The target is a J517_1871 family lipoprotein from Acinetobacter baumannii.

Target sequence: TTTDLSGFWTGNNGPYGVTYSFNKDGTGLMCSSWNGKDSLEKLKIHGDEIILQSGLKQTIKSKTETKLELNVKYYGGGSYQYSPDPKLINASPYCEKALRN

Starting nanobody binder, numbered sequentially along the chain: QVQLVESGGSLVQPGGSLRLSCAASGRTFSIYAVGWFRQAPGKEREFVAAILLSGGYTNYADSAKGRFTLSRDNTKNTVYLQMNSLKPDDTAVYYCAAREGSLFGYRSETYDYWGQGTQVTVSS

Modelled complex:
């Protein structure tokens, strides 16, 4: 379920604007931004898990051509949805800049 | 459809404060986010701040952070932008904008409805 994710995906994680960049080789980046609290973190996809550089894990619950749903279990857990954003028009200014490089 | 009406723009001295209002009417139940943008003469319209209506979360441009505060009054379908410590660089027409869907945006082209704007001038 990993190789079809390549590209940019944007959604909201609570107050954070979050954009993922997935490479075809299963590596990528997770960028999040809220009021100057910005982060960019490397990730790897293994099976249905996204493993962040910090060691935190996110589960891919579903993926279609228009929607990516992730489940996270930390901070009380939750399910978050993301949509393709190939031109980064929904990304935060920080993430648009960070991910275009 | 949704109509947005801004008010509260005026002339103010540097260091002063001003409160802008954005009153929404129409089919407001579909609105996910309300944002403020501004456009100074000769510049492109830029993002100032936005609030997510379902959670009340706010997001601010760097130029506004620490000086501007968004709030809302759901009983009046109104969003307020409290602007403190105003500087000449804040001089602009301020626009209220609203977006349907499930994302807020930082770019003006992602917003669906716009008000006519209210002029804010910061000058001695």
């Amino acid at each position: 379920t990993t190789t079809d994710l390549s590209g940019f995906w944007t959604g909201n994680n609570g107050p954070y604007g979050v954009t993922y960049s997935f490479n075809k080789d299963g590596t990528g980046l997770m960028c999040s931004s809220w009021n100057g609290k910005d982060s960019l973190e490397k990730l790897k996809i293994h099976g249905d898990e996204i493993i962040l550089q910090s060691g935190l894990k996110q589960t891919i619950k579903s993926k279609t051509e228009t929607k990516l749903e992730l489940n996270v279990k930390y901070y009380g857990g939750g399910s978050y949805q993301y949509s393709p954003d190939p031109k980064l028009i929904n990304a935060s200014p920080y993430c648009e800049k960070a991910l275009r490089n | 459809q949704v109509q947005l009406v801004e008010s509260g723009g005026s002339l103010v001295q540097p260091g002063g404060s001003l409160r802008l209002s954005c009153a929404a009417s129409g089919r407001t139940f579909s609105i996910y986010a309300v944002g403020w943008f501004r456009q100074a003469p000769g510049k492109e319209r830029e993002f100032v701040a936005a609030i997510l209506l379902s959670g009340g979360y706010t997001n601010y441009a760097d130029s506004a952070k620490g000086r501007f505060t968004l709030s809302r009054d759901n009983t009046k379908n109104t969003v307020y932008l409290q602007m403190n410590s105003l500087k000449p660089d804040d001089t602009a027409v301020y626009y209220c904008a609203a977006r349907e869907g499930s994302l807020f945006g930082y770019r003006s082209e992602t917003y669906d409805y716009w008000g006519q704007g209210t002029q804010v001038t910061v000058s001695s």

All structures and outcomes here are computed rather than measured, so read every effect on binding as a prediction.

Q: Is the binder substitution Y106N likely to strengthen binding?

A: No, it is predicted to weaken it greatly. Y106, in the binder's CDR3 loop, rests against target A91, S92 and P93, and with asparagine there the nanobody has no reliable pose. A small polar side chain probably cannot cover the surface that the ring does.

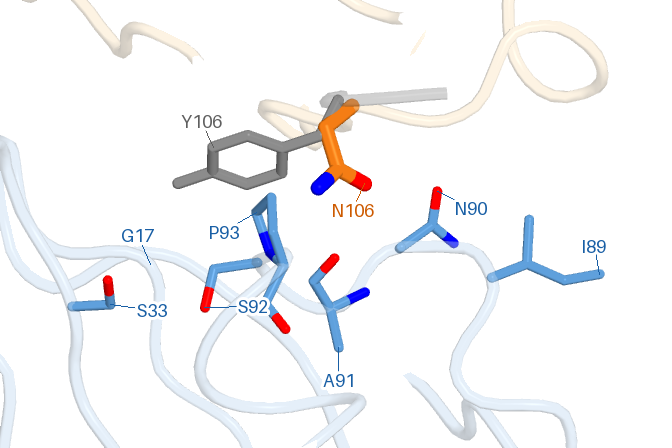
Y106N near target A91, S92 and P93, with the old side chain gray, the new one orange and target residues blue. Dashes in these pictures mark polar contacts in a single prediction; the text counts only contacts that most of the models share.

Q: Does T58H tend to improve or spoil binding to the target?

A: It tends to spoil predicted binding. In CDR2, T58 uses its backbone to hydrogen-bond with target W34 and N35. Histidine has the same backbone groups, yet the variant's placement is uncertain, so threonine's compact, branched side chain may help position them.

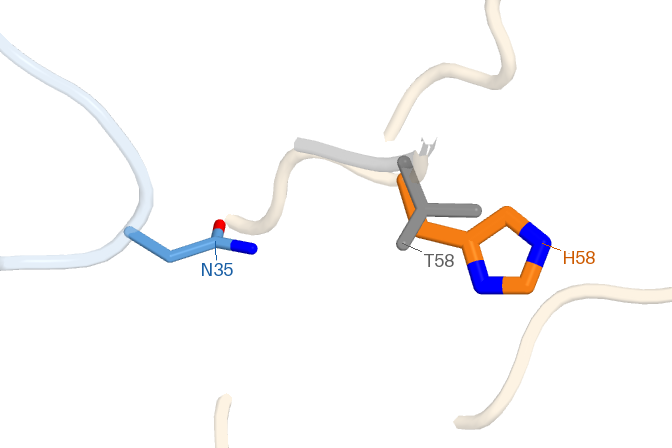
T58H beside target N35.

Q: Does R107M disrupt the binder's association with the target?

A: Yes, modelled association is severely disrupted. R107 in CDR3 lies against target I89 and forms a salt bridge with target E96, despite the like charge of target R100 nearby. The methionine variant cannot be placed with confidence, suggesting that the salt bridge is worth more than any relief from repulsion.

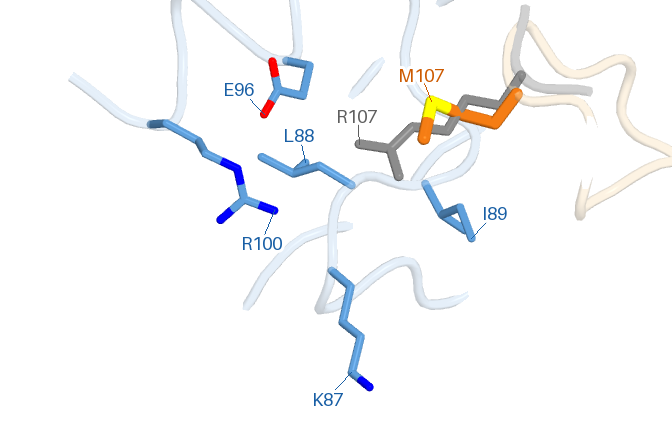
R107M with target I89, E96 and R100.

Q: Is R99S an upgrade for binding over the current lead, still the starting design?

A: No, it is a large predicted downgrade. R99 in CDR3 hydrogen-bonds to target N90, and no dependable complex emerges with serine. Its hydroxyl can form hydrogen bonds, but probably cannot reach that far.

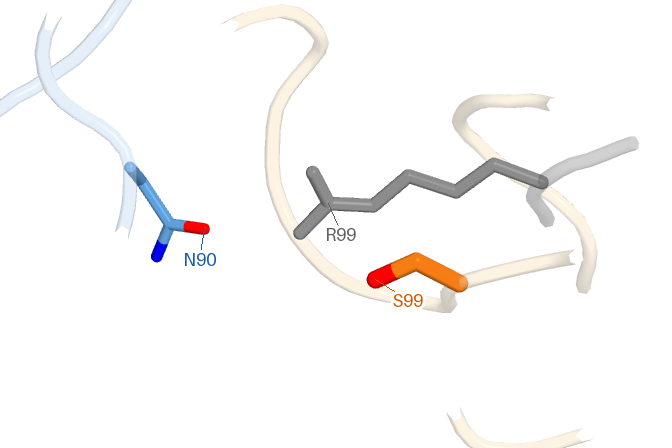
R99S beside target N90.

Q: For R99E+F104N+Y106F, what is the direction of any change in binding?

A: Downward: predicted binding deteriorates sharply. In the current lead's CDR3, R99 bonds to target N90, F104 grazes target N12, and Y106 covers target A91 to P93. The variant's contacts are uncertain. Reversing the charge at binder position 99 is a plausible cause, but this trial cannot separate the three substitutions.

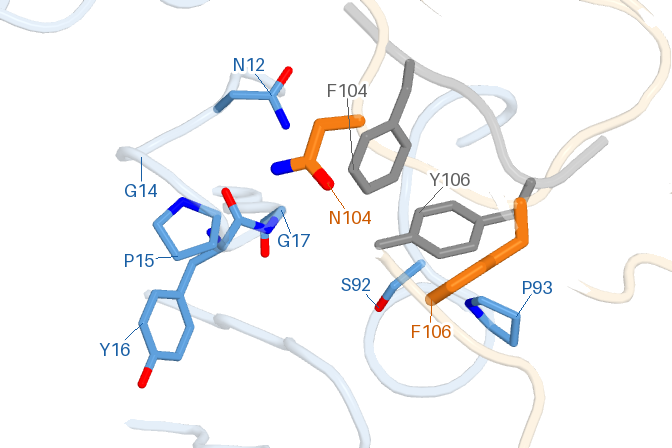
Y106F and F104N laid onto the earlier design's pose, with target N12, P15, S92 and P93.

Q: Is R99Y likely to strengthen binding?

A: No, it is expected to weaken it. Tyrosine replaces the arginine that bonds to target N90, and the binder's position becomes unclear. A rigid, neutral ring seems a poor stand-in for a long, flexible, charged hydrogen-bond donor.

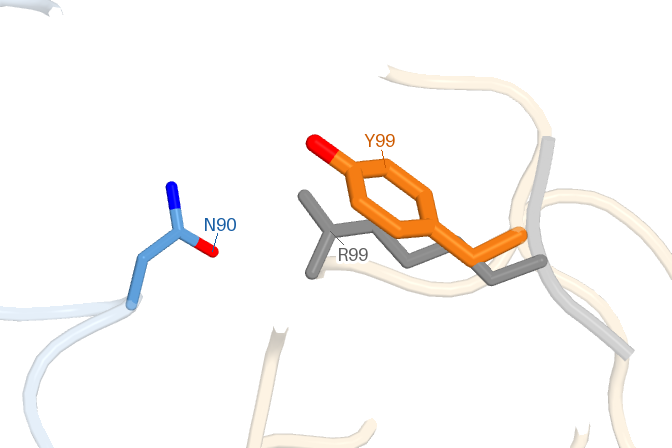
R99Y beside target N90.

Q: Could you say whether Y57L tends to improve or spoil binding?

A: It tends to spoil it in the predictions. Y57 in CDR2 lies over target G14 and P15, whereas the leucine variant has no well-defined pose. A glycine-proline stretch offers a shallow surface that probably suits tyrosine's flat ring better than a branched side chain.

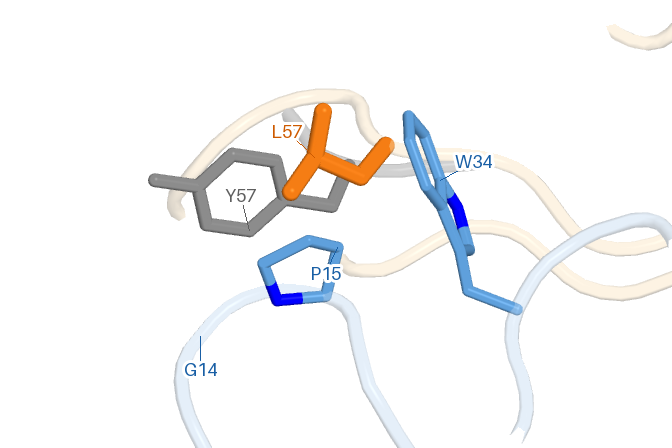
Y57L with target G14, P15 and W34.

Q: Does Y32F disrupt the binder's association with the target?

A: No, computed association is essentially unaffected. Y32 in CDR1 only brushes target N12, and phenylalanine does the same, so the hydroxyl appears to contribute little. The starting design remains the current lead.

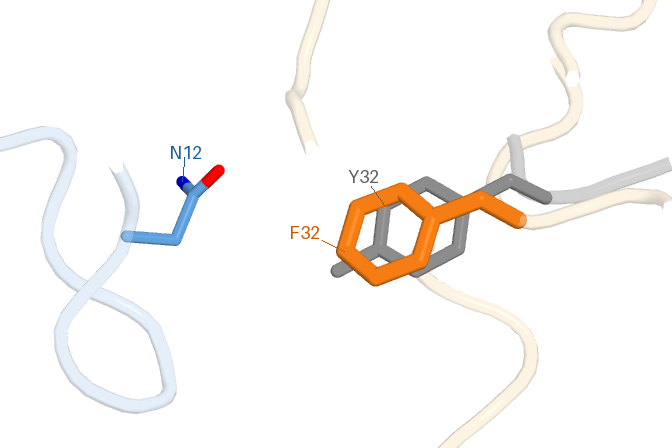
Y32F near target N12.

Q: Is Y32K an upgrade over the current lead for binding?

A: Yes, it is a predicted upgrade. Lysine gives up tyrosine's faint touch on target N12 and makes no lasting contact of its own, but binder L103 now settles against that asparagine. The benefit may be indirect, with removal of the ring letting CDR3 adjust. Y32K is carried forward.

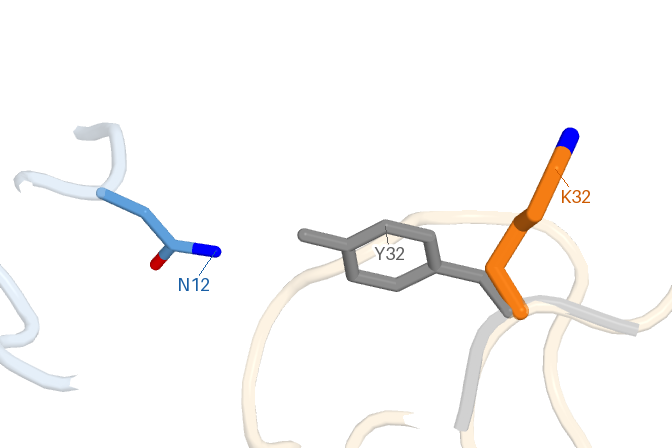
Y32K near target N12.

Q: With F104Y added, which way does binding move, if at all?

A: Upward: predicted binding improves greatly. In the current lead, F104 of CDR3 sits against target P15. Tyrosine keeps that packing and adds a hydrogen bond to the proline's backbone, so its hydroxyl probably anchors the loop.

Elsewhere, binder N59 gains a hydrogen bond to the backbone of target N35, and binder L103 trades contact with target N12 for target T10. The current lead becomes Y32K+F104Y.

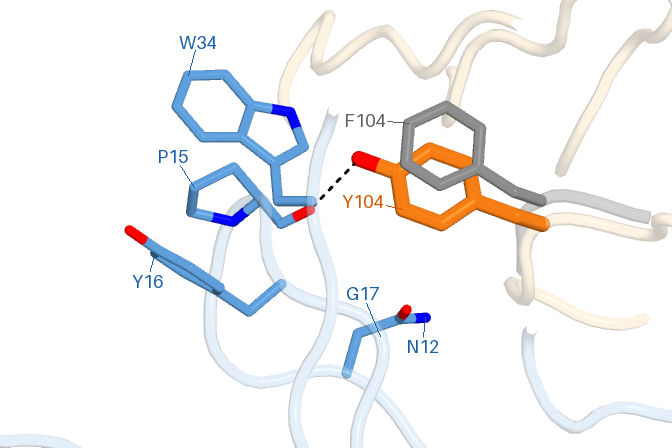
F104Y with target N12, P15, Y16, G17 and W34.

Q: Is L52F likely to strengthen binding?

A: No, much weaker binding is predicted. L52 in CDR2 nestles against target N12, and the phenylalanine variant yields no trustworthy arrangement. Both residues are hydrophobic, so the larger, stiffer ring may simply fit this space poorly.

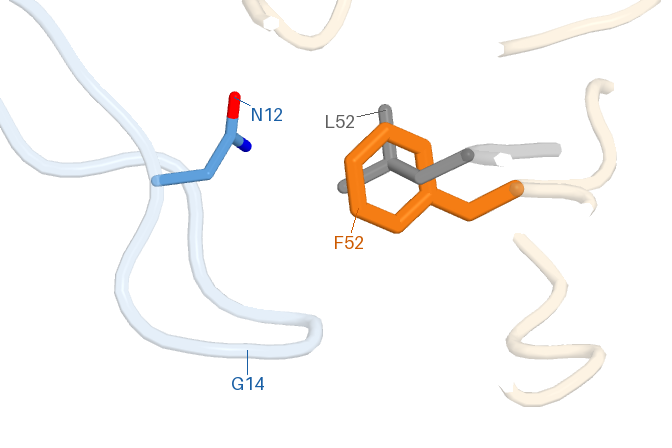
L52F with target N12 and G14.

Q: Would you expect Y106I to improve or spoil binding?

A: It is expected to spoil it badly. With isoleucine replacing the ring that covers target A91, S92 and P93, the binder finds no clear seat. Taken with Y106N, this suggests that the patch needs a broad aromatic face and that hydrophobicity alone is insufficient.

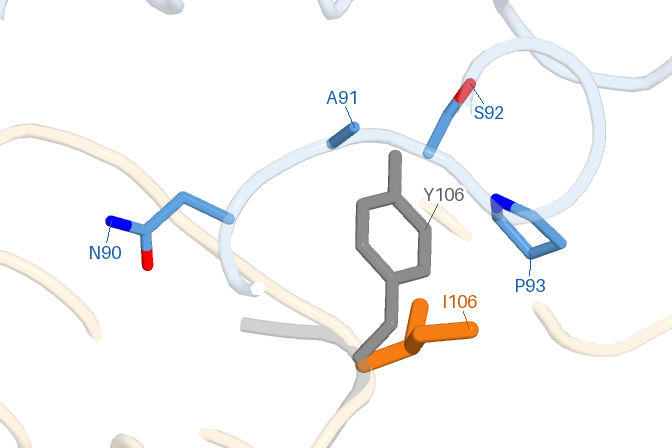
Y106I with target N90, A91, S92 and P93.

Q: Does L52E+Y57W+N59H disrupt association with the target?

A: Yes, it is predicted to disrupt it severely. These CDR2 substitutions alter the packing of L52 on target N12, the packing of Y57 on target G14 and P15, and the bond from N59 to the backbone of target N35. No reliable pose shows what replaces them. A partly buried charge or the bulkier rings could be responsible, but none is tested alone.

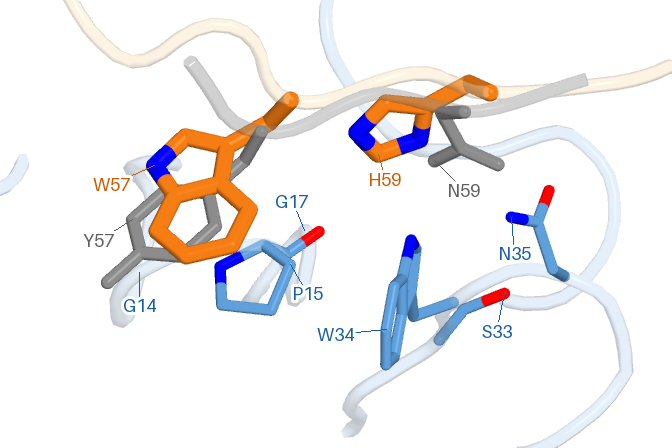
Y57W and N59H with target G14, P15, W34 and N35.

Q: Is Y104S an upgrade over the current lead for binding?

A: No, it is a steep computed downgrade. Binder Y104 both leans on target P15 and bonds to its backbone, and serine leaves the complex poorly defined. Serine retains a hydroxyl, but the ring is probably needed to supply the packing and hold that hydroxyl within reach.

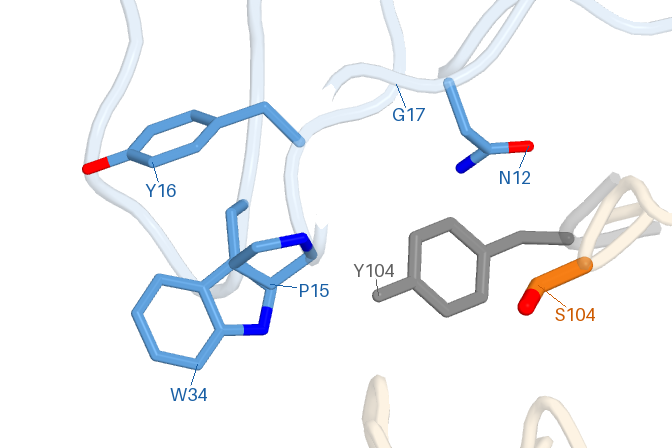
Y104S with target N12, P15, G17 and W34.

Q: For R99Y, now made on Y32K+F104Y, what is the direction of any change in binding?

A: Downward: modelled binding deteriorates greatly. The hydrogen bond to target N90 disappears, tyrosine finds no stable partner, and binder T110 loses its contact with target I89. Arginine may therefore also help seat the neighboring part of CDR3.

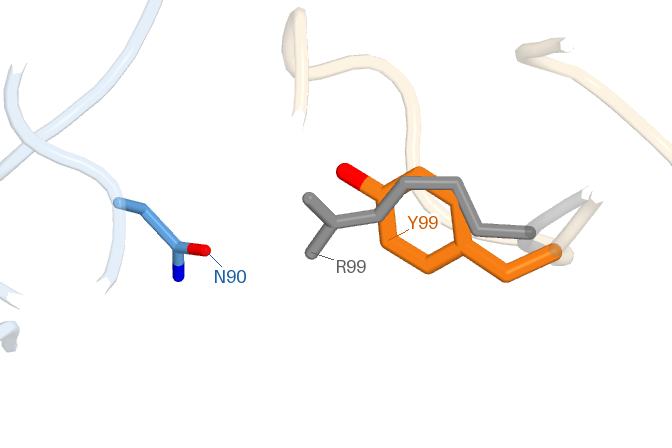
R99Y with target N90.

Q: Is R99S+L103N+R107K likely to strengthen binding?

A: No, it is predicted to weaken it greatly. In the current lead's CDR3, R99 bonds to target N90, L103 presses on target T10, G11 and N90, and R107 meets target I89 and E96. The variant cannot be reliably positioned. R99S was very costly alone and might be explanation enough, so the separate effects of a polar residue at 103 and a shorter positive one at 107 remain unknown.

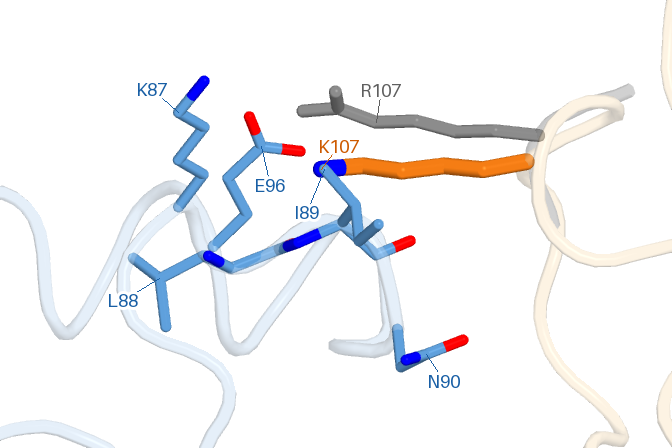
R107K laid onto the earlier design's pose, with target I89 and E96.

Q: Does S102N+Y106F+T110V tend to improve or spoil binding?

A: It tends to improve predicted binding. All three CDR3 positions keep their partners: N102 bonds through its backbone to target N12, F106 covers target A91, S92 and P93, and V110 rests on target I89.

The unchanged contacts do not explain the gain. Shedding hydroxyls at binder positions 106 and 110 may suit these largely nonpolar patches, but no single substitution can take the credit. All three join the current lead.

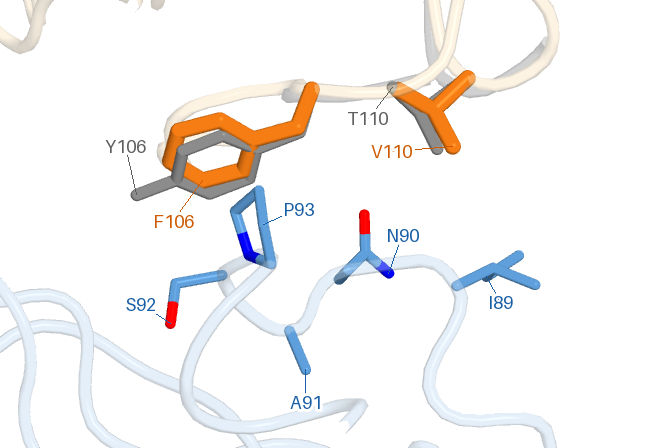
Y106F and T110V with target I89, A91, S92 and P93.

Q: Does L52I+Y104F+V110Y disrupt the binder's association with the target?

A: Yes, computed association is heavily disrupted, leaving no convincing pose. L52I shifts a branch point beside target N12, Y104F removes the hydroxyl that bonds to target P15, and V110Y puts a large ring beside target I89. Undoing the favorable F104Y probably contributes, though the other substitutions may too. None is kept.

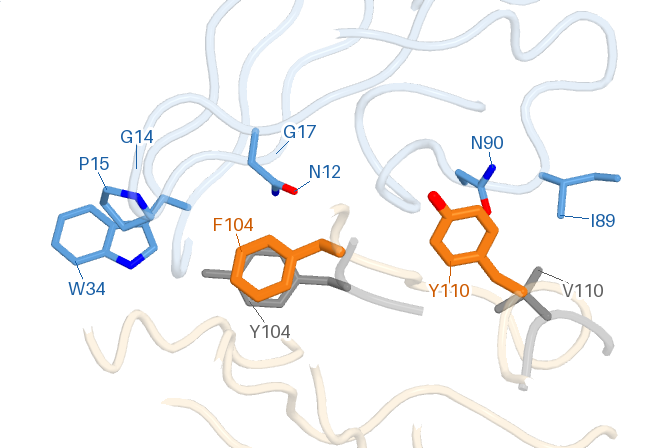
Y104F and V110Y with target N12, P15, I89 and N90.

The best design overall is Y32K+S102N+F104Y+Y106F+T110V, which has a confidently modelled interface and is predicted to bind far better than the start.

Final sequence: QVQLVESGGSLVQPGGSLRLSCAASGRTFSIKAVGWFRQAPGKEREFVAAILLSGGYTNYADSAKGRFTLSRDNTKNTVYLQMNSLKPDDTAVYYCAAREGNLYGFRSEVYDYWGQGTQVTVSS

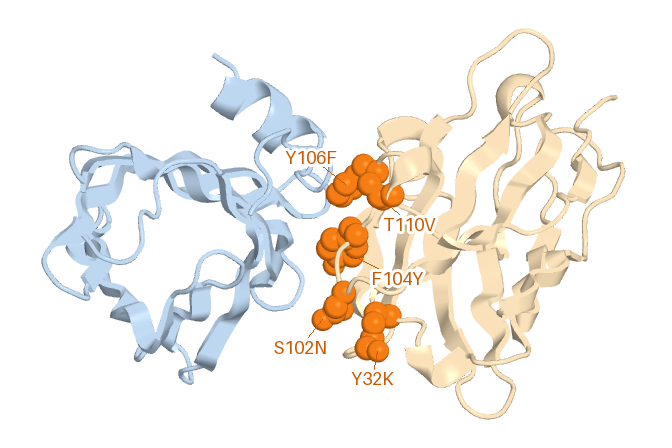
The whole final complex, with the target pale blue, the binder pale orange and the side chains that differ from the start as orange spheres.

Against this target, the predictions favor a CDR3 that combines aromatic rings with long, positive side chains. Binder position 104 does best with tyrosine, which both packs against target P15 and bonds to its backbone. Position 106 needs a ring over target A91 to P93, though apparently not a hydroxyl. Arginine is preferred at 99, to reach target N90, and at 107, to pair with target E96. Around these, the best design has L103 against target T10, G11 and N90, a compact valine at 110 against target I89, and a backbone bond from N102 to target N12.

In and just after CDR2, the predictions favor keeping leucine at 52 against target N12, tyrosine at 57 over target G14 and P15, and threonine at 58, which joins binder N59, Y60 and K65 in holding target N35. In CDR1, lysine is preferred to a ring at 32, seemingly for indirect reasons. The changes to avoid are stripping the ring from binder positions 57, 104 or 106, replacing the arginine at 99 or 107, and introducing a ring at 52 or 58.